# Mutating a minibinder against Levilactobacillus brevis fructose-2,6-bisphosphatase

Target sequence: MTIFYFVRHGQTWANQQGIKQGILDDEQTRLTEFGQQQTRQLRTHFQPAIDHIICSPLRRAQETARILNDHYQLPIQLDSRLTELGYGQWTGQATQMLMNQFPDDFDDYIQDVALTLTSKKLRVLHQQVQAFLIQMTQKFPNDNLLVVTHGWIIKMAALLVLQGERSTSLLDSANDSVTKIIVDADTLKTYLSYYNQCVSPDFR

Starting 82-residue binder: SLLDRQIALLEKLVAAAEKGDEKETEKLLKEAKELFKGQEQFSVMVDMLIAYFKKFGFKTEENRKEFVSKVNKSVAVVKLAQ

Modelled complex:
Amino acid sequence: MTIFYFVRHGQTWANQQGIKQGILDDEQTRLTEFGQQQTRQLRTHFQPAIDHIICSPLRRAQETARILNDHYQLPIQLDSRLTELGYGQWTGQATQMLMNQFPDDFDDYIQDVALTLTSKKLRVLHQQVQAFLIQMTQKFPNDNLLVVTHGWIIKMAALLVLQGERSTSLLDSANDSVTKIIVDADTLKTYLSYYNQCVSPDFR
Amino acid sequence: SLLDRQIALLEKLVAAAEKGDEKETEKLLKEAKELFKGQEQFSVMVDMLIAYFKKFGFKTEENRKEFVSKVNKSVAVVKLAQ
Repeated sequence: MTIFYFVRHGQTWANQQGIKQGILDDEQTRLTEFGQQQTRQLRTHFQPAIDHIICSPLRRAQETARILNDHYQLPIQLDSRLTELGYGQWTGQATQMLMNQFPDDFDDYIQDVALTLTSKKLRVLHQQVQAFLIQMTQKFPNDNLLVVTHGWIIKMAALLVLQGERSTSLLDSANDSVTKIIVDADTLKTYLSYYNQCVSPDFR
Repeated sequence: SLLDRQIALLEKLVAAAEKGDEKETEKLLKEAKELFKGQEQFSVMVDMLIAYFKKFGFKTEENRKEFVSKVNKSVAVVKLAQ
């Protein structure tokens, strides 16, 4: 059995401001002090046995992985398939819209949401996440993987297990939440143990 | 269901905006911000509606009608999740 512990990266400045980050990787997408502290709390309360750490190449994911890795002291392996869904022209724009402007962008945004809910955009992401799950299971058939990544990747992984087609059937996972997926290495059957499990000082 | 509550709230928002009731509209927008919080795509949509209302309100009939149009499009998109 391959066990995947998916962790959504800690809070960023962009998360606080409602900015769509996607592949954006700048100072606004770095972890906040709160995000770093929340990740340290996760590290304290969530310490399963881990054989490999695999991480999105985006800095916010690597920052989160490095904090968690203080416990494990393992090599961090980068995998580009763990990179967040791209937002095209909407990347980095939500804060500006909230504060000042309501140009024709609303109609374009609504159309992009409709296309995302019904479109080929999620099929490419589905194939990407499926390939990751299969390949990691074949490479590490009896191992526990800590996978630090982003909200769309985690949601798609959970939808794959549930054979769900609607991204709105799952709420977005929280920053520093854990999602556990198990894959049988012989049959490739998948199991969702939990989704969006938050570990806080009040969660014992 | 959460989706049914979300659609119902947006439909109340359309009705308040059609009446030009700015106080009720602002109240319903605050409720929408919380009710859509768990779904980033819809949360951003709600934040855009809030930003539009904050900037223009219902100062003109054109502003009010445009806000109604935006909320109606929002209802249609959220219904795609059904």

The site on this fructose-2,6-bisphosphatase combined a largely hydrophobic helical surface, including F102, F106, Y109, I110, V113 and L117, with a loop carrying R166, L171 and D172. The binder faced it with helices 3 and 4 and the loop before helix 3. Apart from K20, all target residues named here are numbered above 82.

All structures and outcomes were computed, and none was confirmed by experiment. Each candidate was built from and compared with the reference, meaning the best design up to that point.

## The binder's loop and C-terminus near target T168

The first candidate was A81V, at the end of helix 4, where alanine rested against target T168. Predicted binding was reduced. The complex could not be modelled reliably, so there were no contacts to explain why.

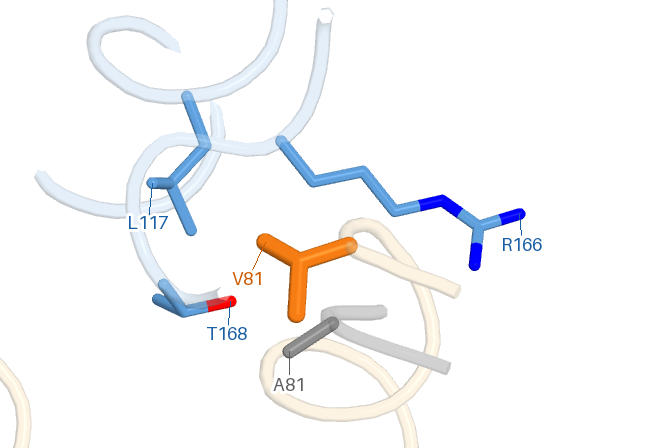
A81V near target L117, R166 and T168, with the old side chain gray, the new one orange and target residues blue. Dashes in these pictures mark polar contacts in a single prediction; only those that persist from model to model count as bonds in the text.

Q39I/A81V paired that mutation with one at loop residue Q39, which lay against target L171. Predicted binding improved greatly, and this became the reference. I39 touched both T168 and L171, while V81 reached L117 and hydrogen-bonded to T168 through its backbone. Since valine alone had hurt, isoleucine probably supplied a nonpolar anchor that let it settle, though Q39I was never tested separately.

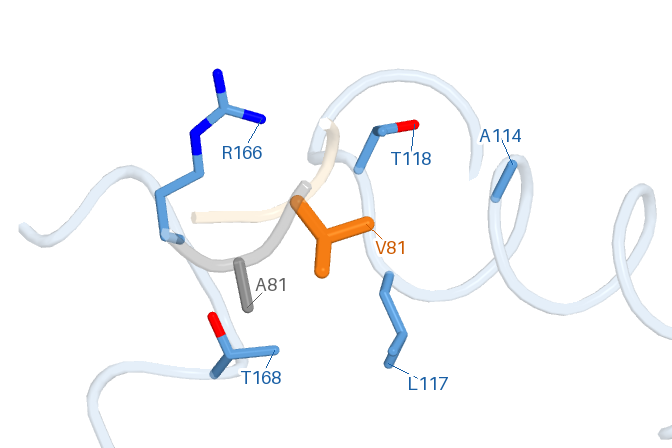
A81V beside target A114, L117, T118, R166 and T168.

In F42V/S74F/Q82E, the original F42 contacted target L117 and T168, S74 grazed F106 and I110, and Q82 made a backbone hydrogen bond to R166. The candidate scored far below the reference. V42 only brushed L117, F74 gained no real contact, and E82 kept the same bond. Shrinking the aromatic ring at 42 may have left a gap.

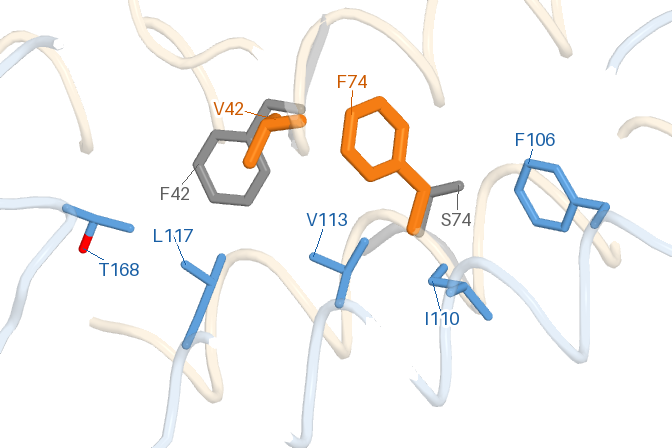
F42V and S74F with target F106, I110, V113, L117 and T168.

I39D/Q41P/V81A changed I39, against target T168 and L171; Q41, which touched V113 and L117 and bonded to Y109 through its backbone; and V81, beside L117 and T168. Predicted binding fell sharply, with no dependable placement of the binder. Aspartate would put charge against a leucine and near target D172, and proline could disturb the start of helix 3.

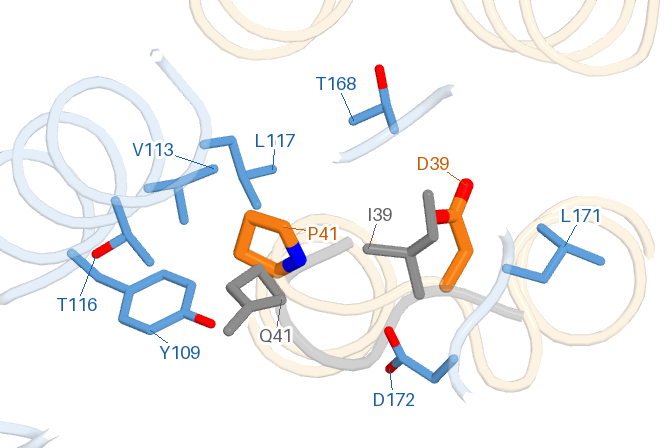
Q41P and I39D laid onto the reference pose, near target Y109, V113, L117, T168, L171 and D172.

## Helix 3 and the flanking contacts

I39L/M48F altered the same loop isoleucine along with M48, which lay against target M99, F106 and Y109. This pair was expected to hurt binding. L39 kept both neighbours, while F48 traded M99 for M97 and D105, and binder V77 lost target A114. A rigid ring may fit less well than flexible methionine, but the leucine could share the blame.

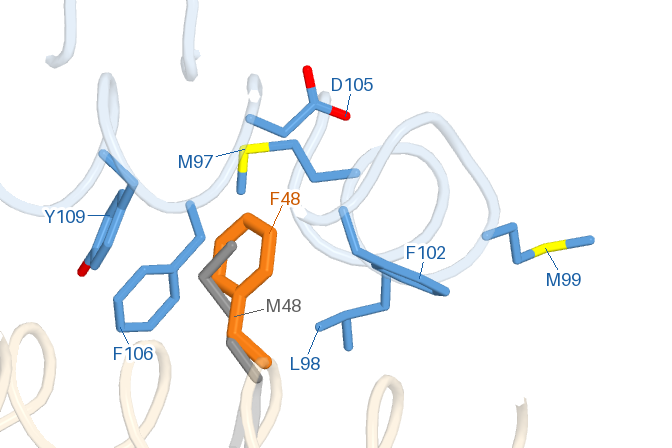
M48F among target M97, M99, D105, F106 and Y109.

F42Y/D47E involved F42, against target L117 and T168, and D47, against T95. Predicted binding was essentially unchanged, so the reference stayed. Y42 added V113, E47 made no lasting contact, and V81 lost its bond to T168. Either the changes were tolerated or their effects cancelled.

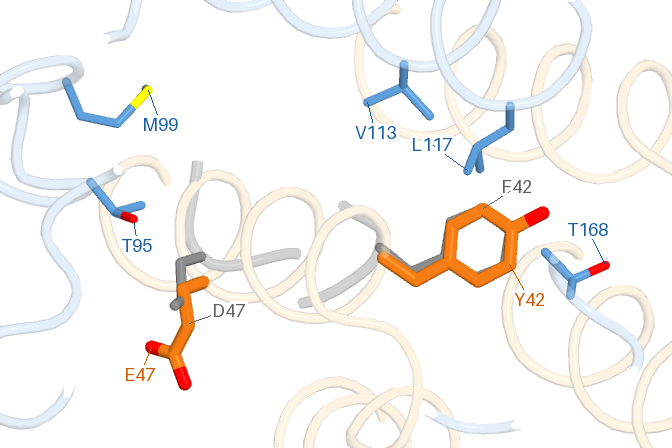
F42Y and D47E with target T95, M99, V113, L117 and T168.

Q82S shortened the binder's terminal residue, whose backbone bonded to target R166. It scored above the reference and was carried forward. Serine only skimmed R166 and T168, and F42 lost L117, so the contacts did not explain the gain.

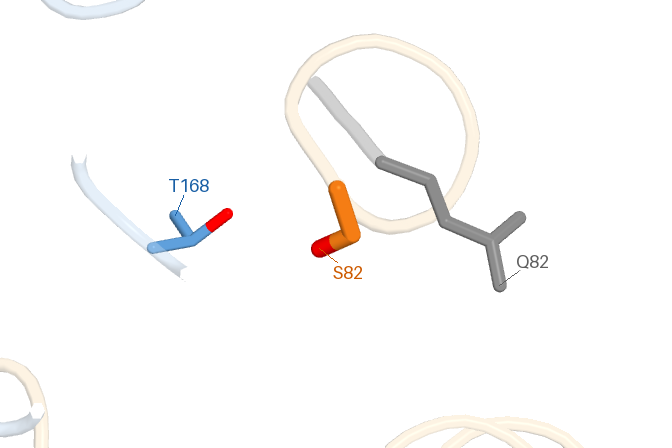
Q82S next to target T168.

Next came I39L/K55Y/K73R. I39 sat against target T168 and L171, K55 touched M99, and K73 formed a salt bridge with D107. Predicted binding dropped steeply, and the binder's position became uncertain. Both candidates containing L39 had lost ground, which hinted at a preference for isoleucine's branching without isolating it.

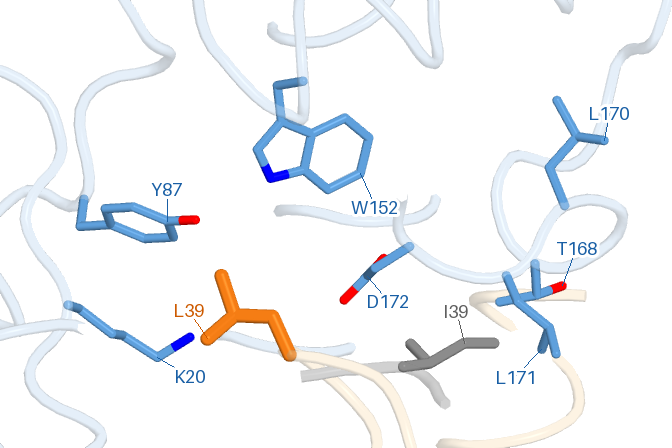
I39L laid onto the reference pose, near target K20, W152, T168, L171 and D172.

F56T/L80F replaced F56, which touched target P103, and L80, whose backbone bonded to R166. Predicted binding was reduced. T56 had no persistent contact, while F80 met A114 and T118 but gave up the R166 bond. The new ring apparently did not repay those losses.

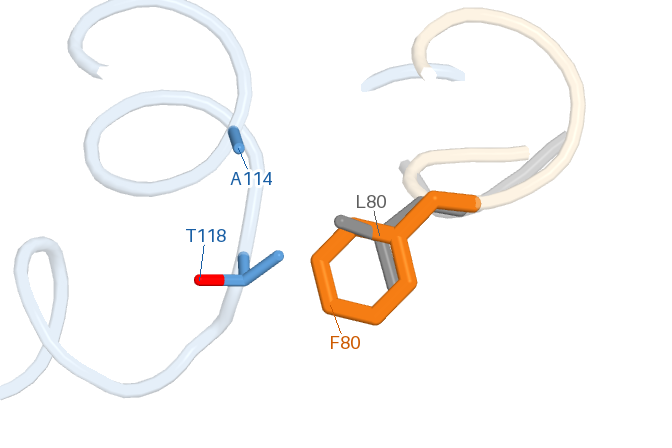
L80F beside target A114 and T118.

For L2V/V44E/M48F, the old L2 grazed target L171, V44 lay against K20 and Y109, and M48 touched L98, F106 and Y109. The result scored far below the reference. E44 formed a salt bridge with K20 and a hydrogen bond to Y109, but F48 lost L98, V2 lost contact, and binder M45 left F106. Stripping water from a glutamate can cost more than its new bonds return, although F48 was also a suspect.

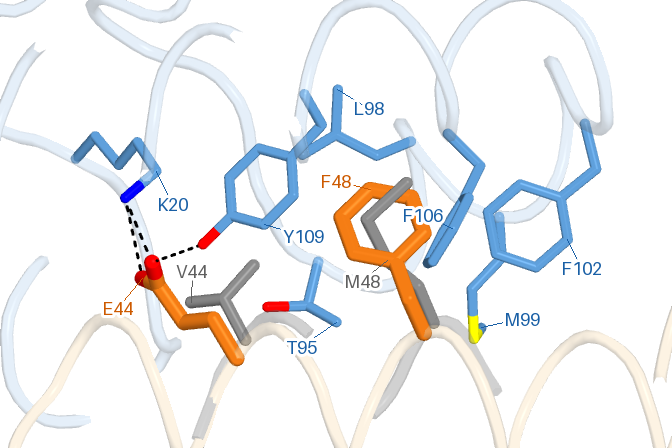
M48F and V44E with target K20, L98, F106 and Y109.

M45I/Y52M/K55R ran along helix 3, where M45 touched target F106 and I110, Y52 brushed P103, and K55 touched M99. Predicted binding improved, and all three mutations entered the reference. I45 sat against Y109 and I110, M52 reached F102, and R55 hydrogen-bonded to the M99 backbone. Binder K70 also gained a salt bridge with D107. The helix seemed better seated, but no single mutation could be credited.

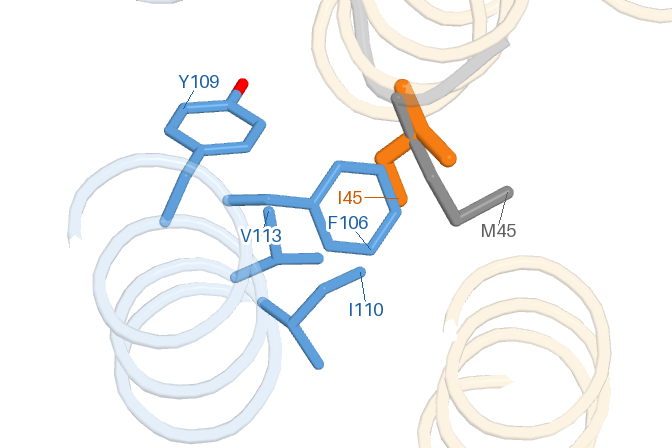
M45I among target F106, Y109, I110 and V113.

## The patch around target L117 and the aromatic face

E40D/F56I/V81Q changed E40, backbone-bonded to target D172 and close to its like charge; F56, now against F102; and V81, which touched L117 and T118 and bonded to T168. The combination was expected to hurt binding badly. D40 kept both the bond and the likely repulsion, and I56 lost F102. Q81 bonded to R166 and T168 but left T118, while L80 lost its R166 bond. Weaker nonpolar contact at both ends of the interface was a plausible cause.

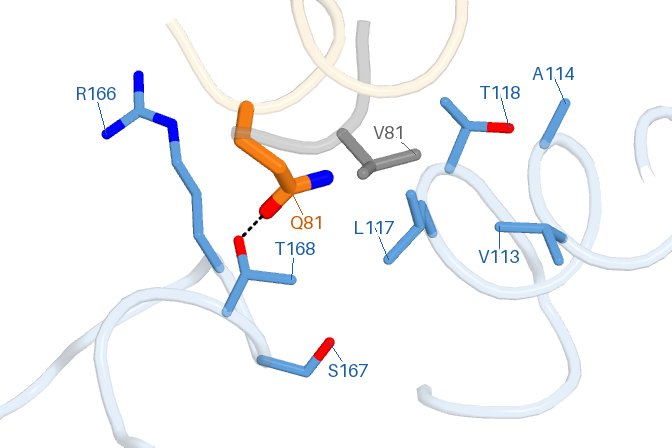
V81Q near target A114, L117, T118, R166 and T168.

V81A alone restored the starting alanine in place of the valine beside target L117 and T118. It scored below the reference. A81 touched T168 and took over the R166 backbone bond from L80, but reached neither L117 nor T118. Valine had hurt in the starting design and helped here, so its value evidently depended on the surrounding residues, possibly I39.

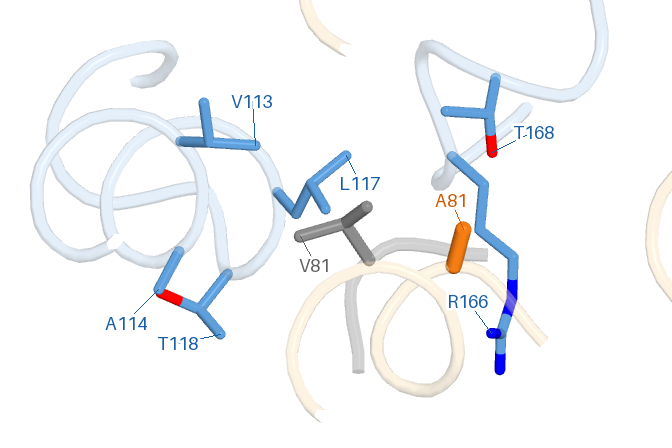
V81A near target L117, T118, R166 and T168.

R5K/Q41P/I45M combined R5, which had no regular target contact, with Q41, against V113 and L117, and I45, against Y109 and I110. Predicted binding was greatly reduced, and no trustworthy complex emerged. Both candidates with P41 ended this way, consistent with proline disrupting the local backbone, though it was never tested alone.

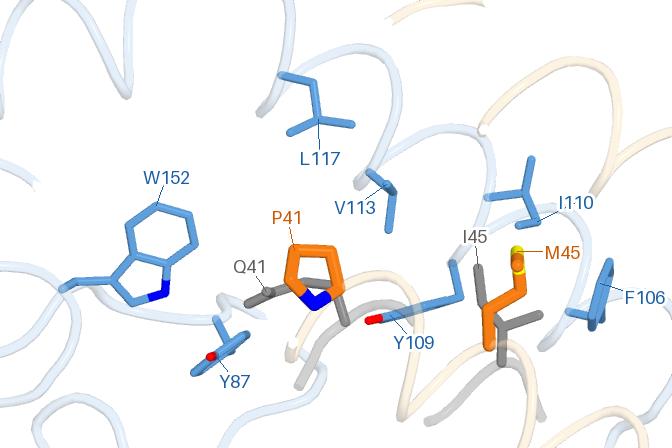
Q41P and I45M with target F106, Y109, I110, V113 and L117.

V81Q by itself put a longer, polar side chain where valine met target L117 and T118. Predicted binding was reduced. Q81 again bonded to R166 and T168, while its T118 contact, the Q41 contact with L117 and the L80 bond to R166 disappeared. Compact valine seemed to fit this spot best. The larger drop with E40D/F56I/V81Q implied that one or both of the other mutations added a cost.

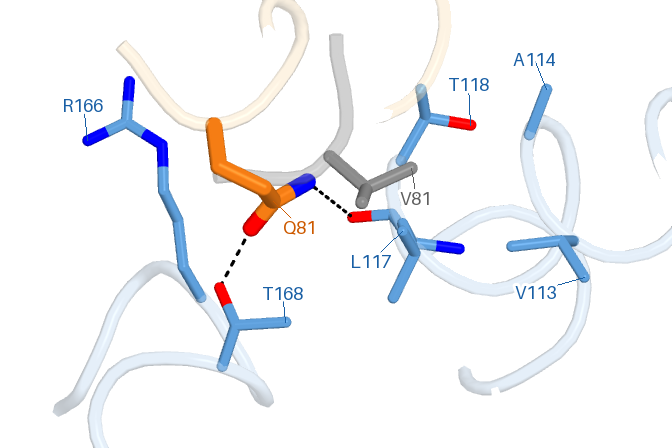
V81Q beside target L117, T118, R166 and T168.

I45T/M52I changed I45, against target Y109 and I110, and M52, against F102. It scored far below the reference and could not be placed with confidence. Threonine would bring a hydroxyl onto a hydrophobic surface, and isoleucine might lack methionine's reach, but the two effects could not be separated.

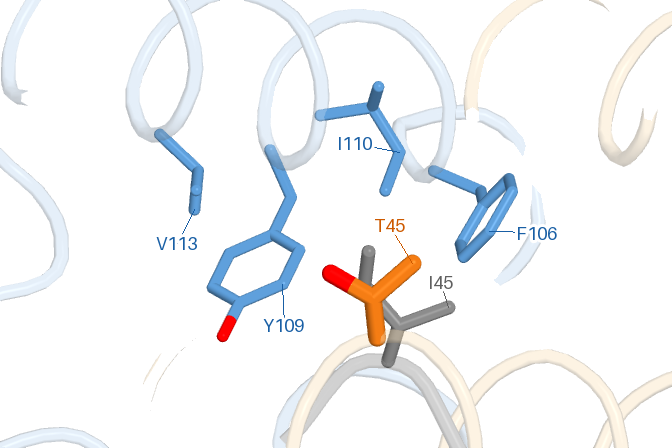
I45T among target F106, Y109, I110 and V113.

## What the target wants from a binder

The best design carried Q39I/M45I/Y52M/K55R/A81V/Q82S. It had a confidently modelled interface, and its predicted binding was far above that of the start.

Its sequence: SLLDRQIALLEKLVAAAEKGDEKETEKLLKEAKELFKGIEQFSVIVDMLIAMFKRFGFKTEENRKEFVSKVNKSVAVVKLVS

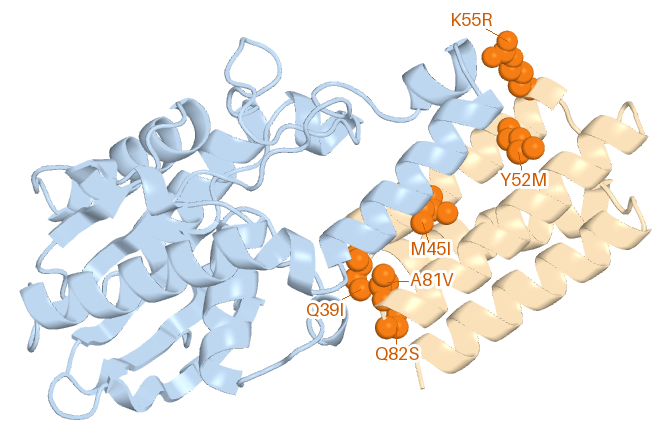
The whole final complex, with the target pale blue, the binder pale orange and side chains that differ from the start as orange spheres.

The predictions favored branched hydrophobic residues at binder positions 39 and 81 together: isoleucine against target T168 and L171, and valine against L117 and T118. Along helix 3, they favored an aromatic residue at 42 and nonpolar V44, I45, M48, M52 and F56 over the target surface from F102 to I110, although that evidence came from combined mutations. Binder L49 and V77 also covered the hydrophobic face but were never varied.

Polar contacts framed this core in the model. The backbones of binder G38 and E40 bonded to target D172, those of L80 and V81 to R166 and T168, and R55 to the M99 backbone. Binder K70 and K73 paired with target D107. Serine was preferred to glutamine at 82, for no evident structural reason.

With I39 in place, the predictions argued most directly against alanine or glutamine at 81. Less certainly, they disfavored proline at 41, phenylalanine at 48, leucine at 39, smaller residues at 42 or 56, and polar or charged ones at 39, 44 or 45. New hydrogen bonds and salt bridges did not rescue candidates that gave up close nonpolar fit.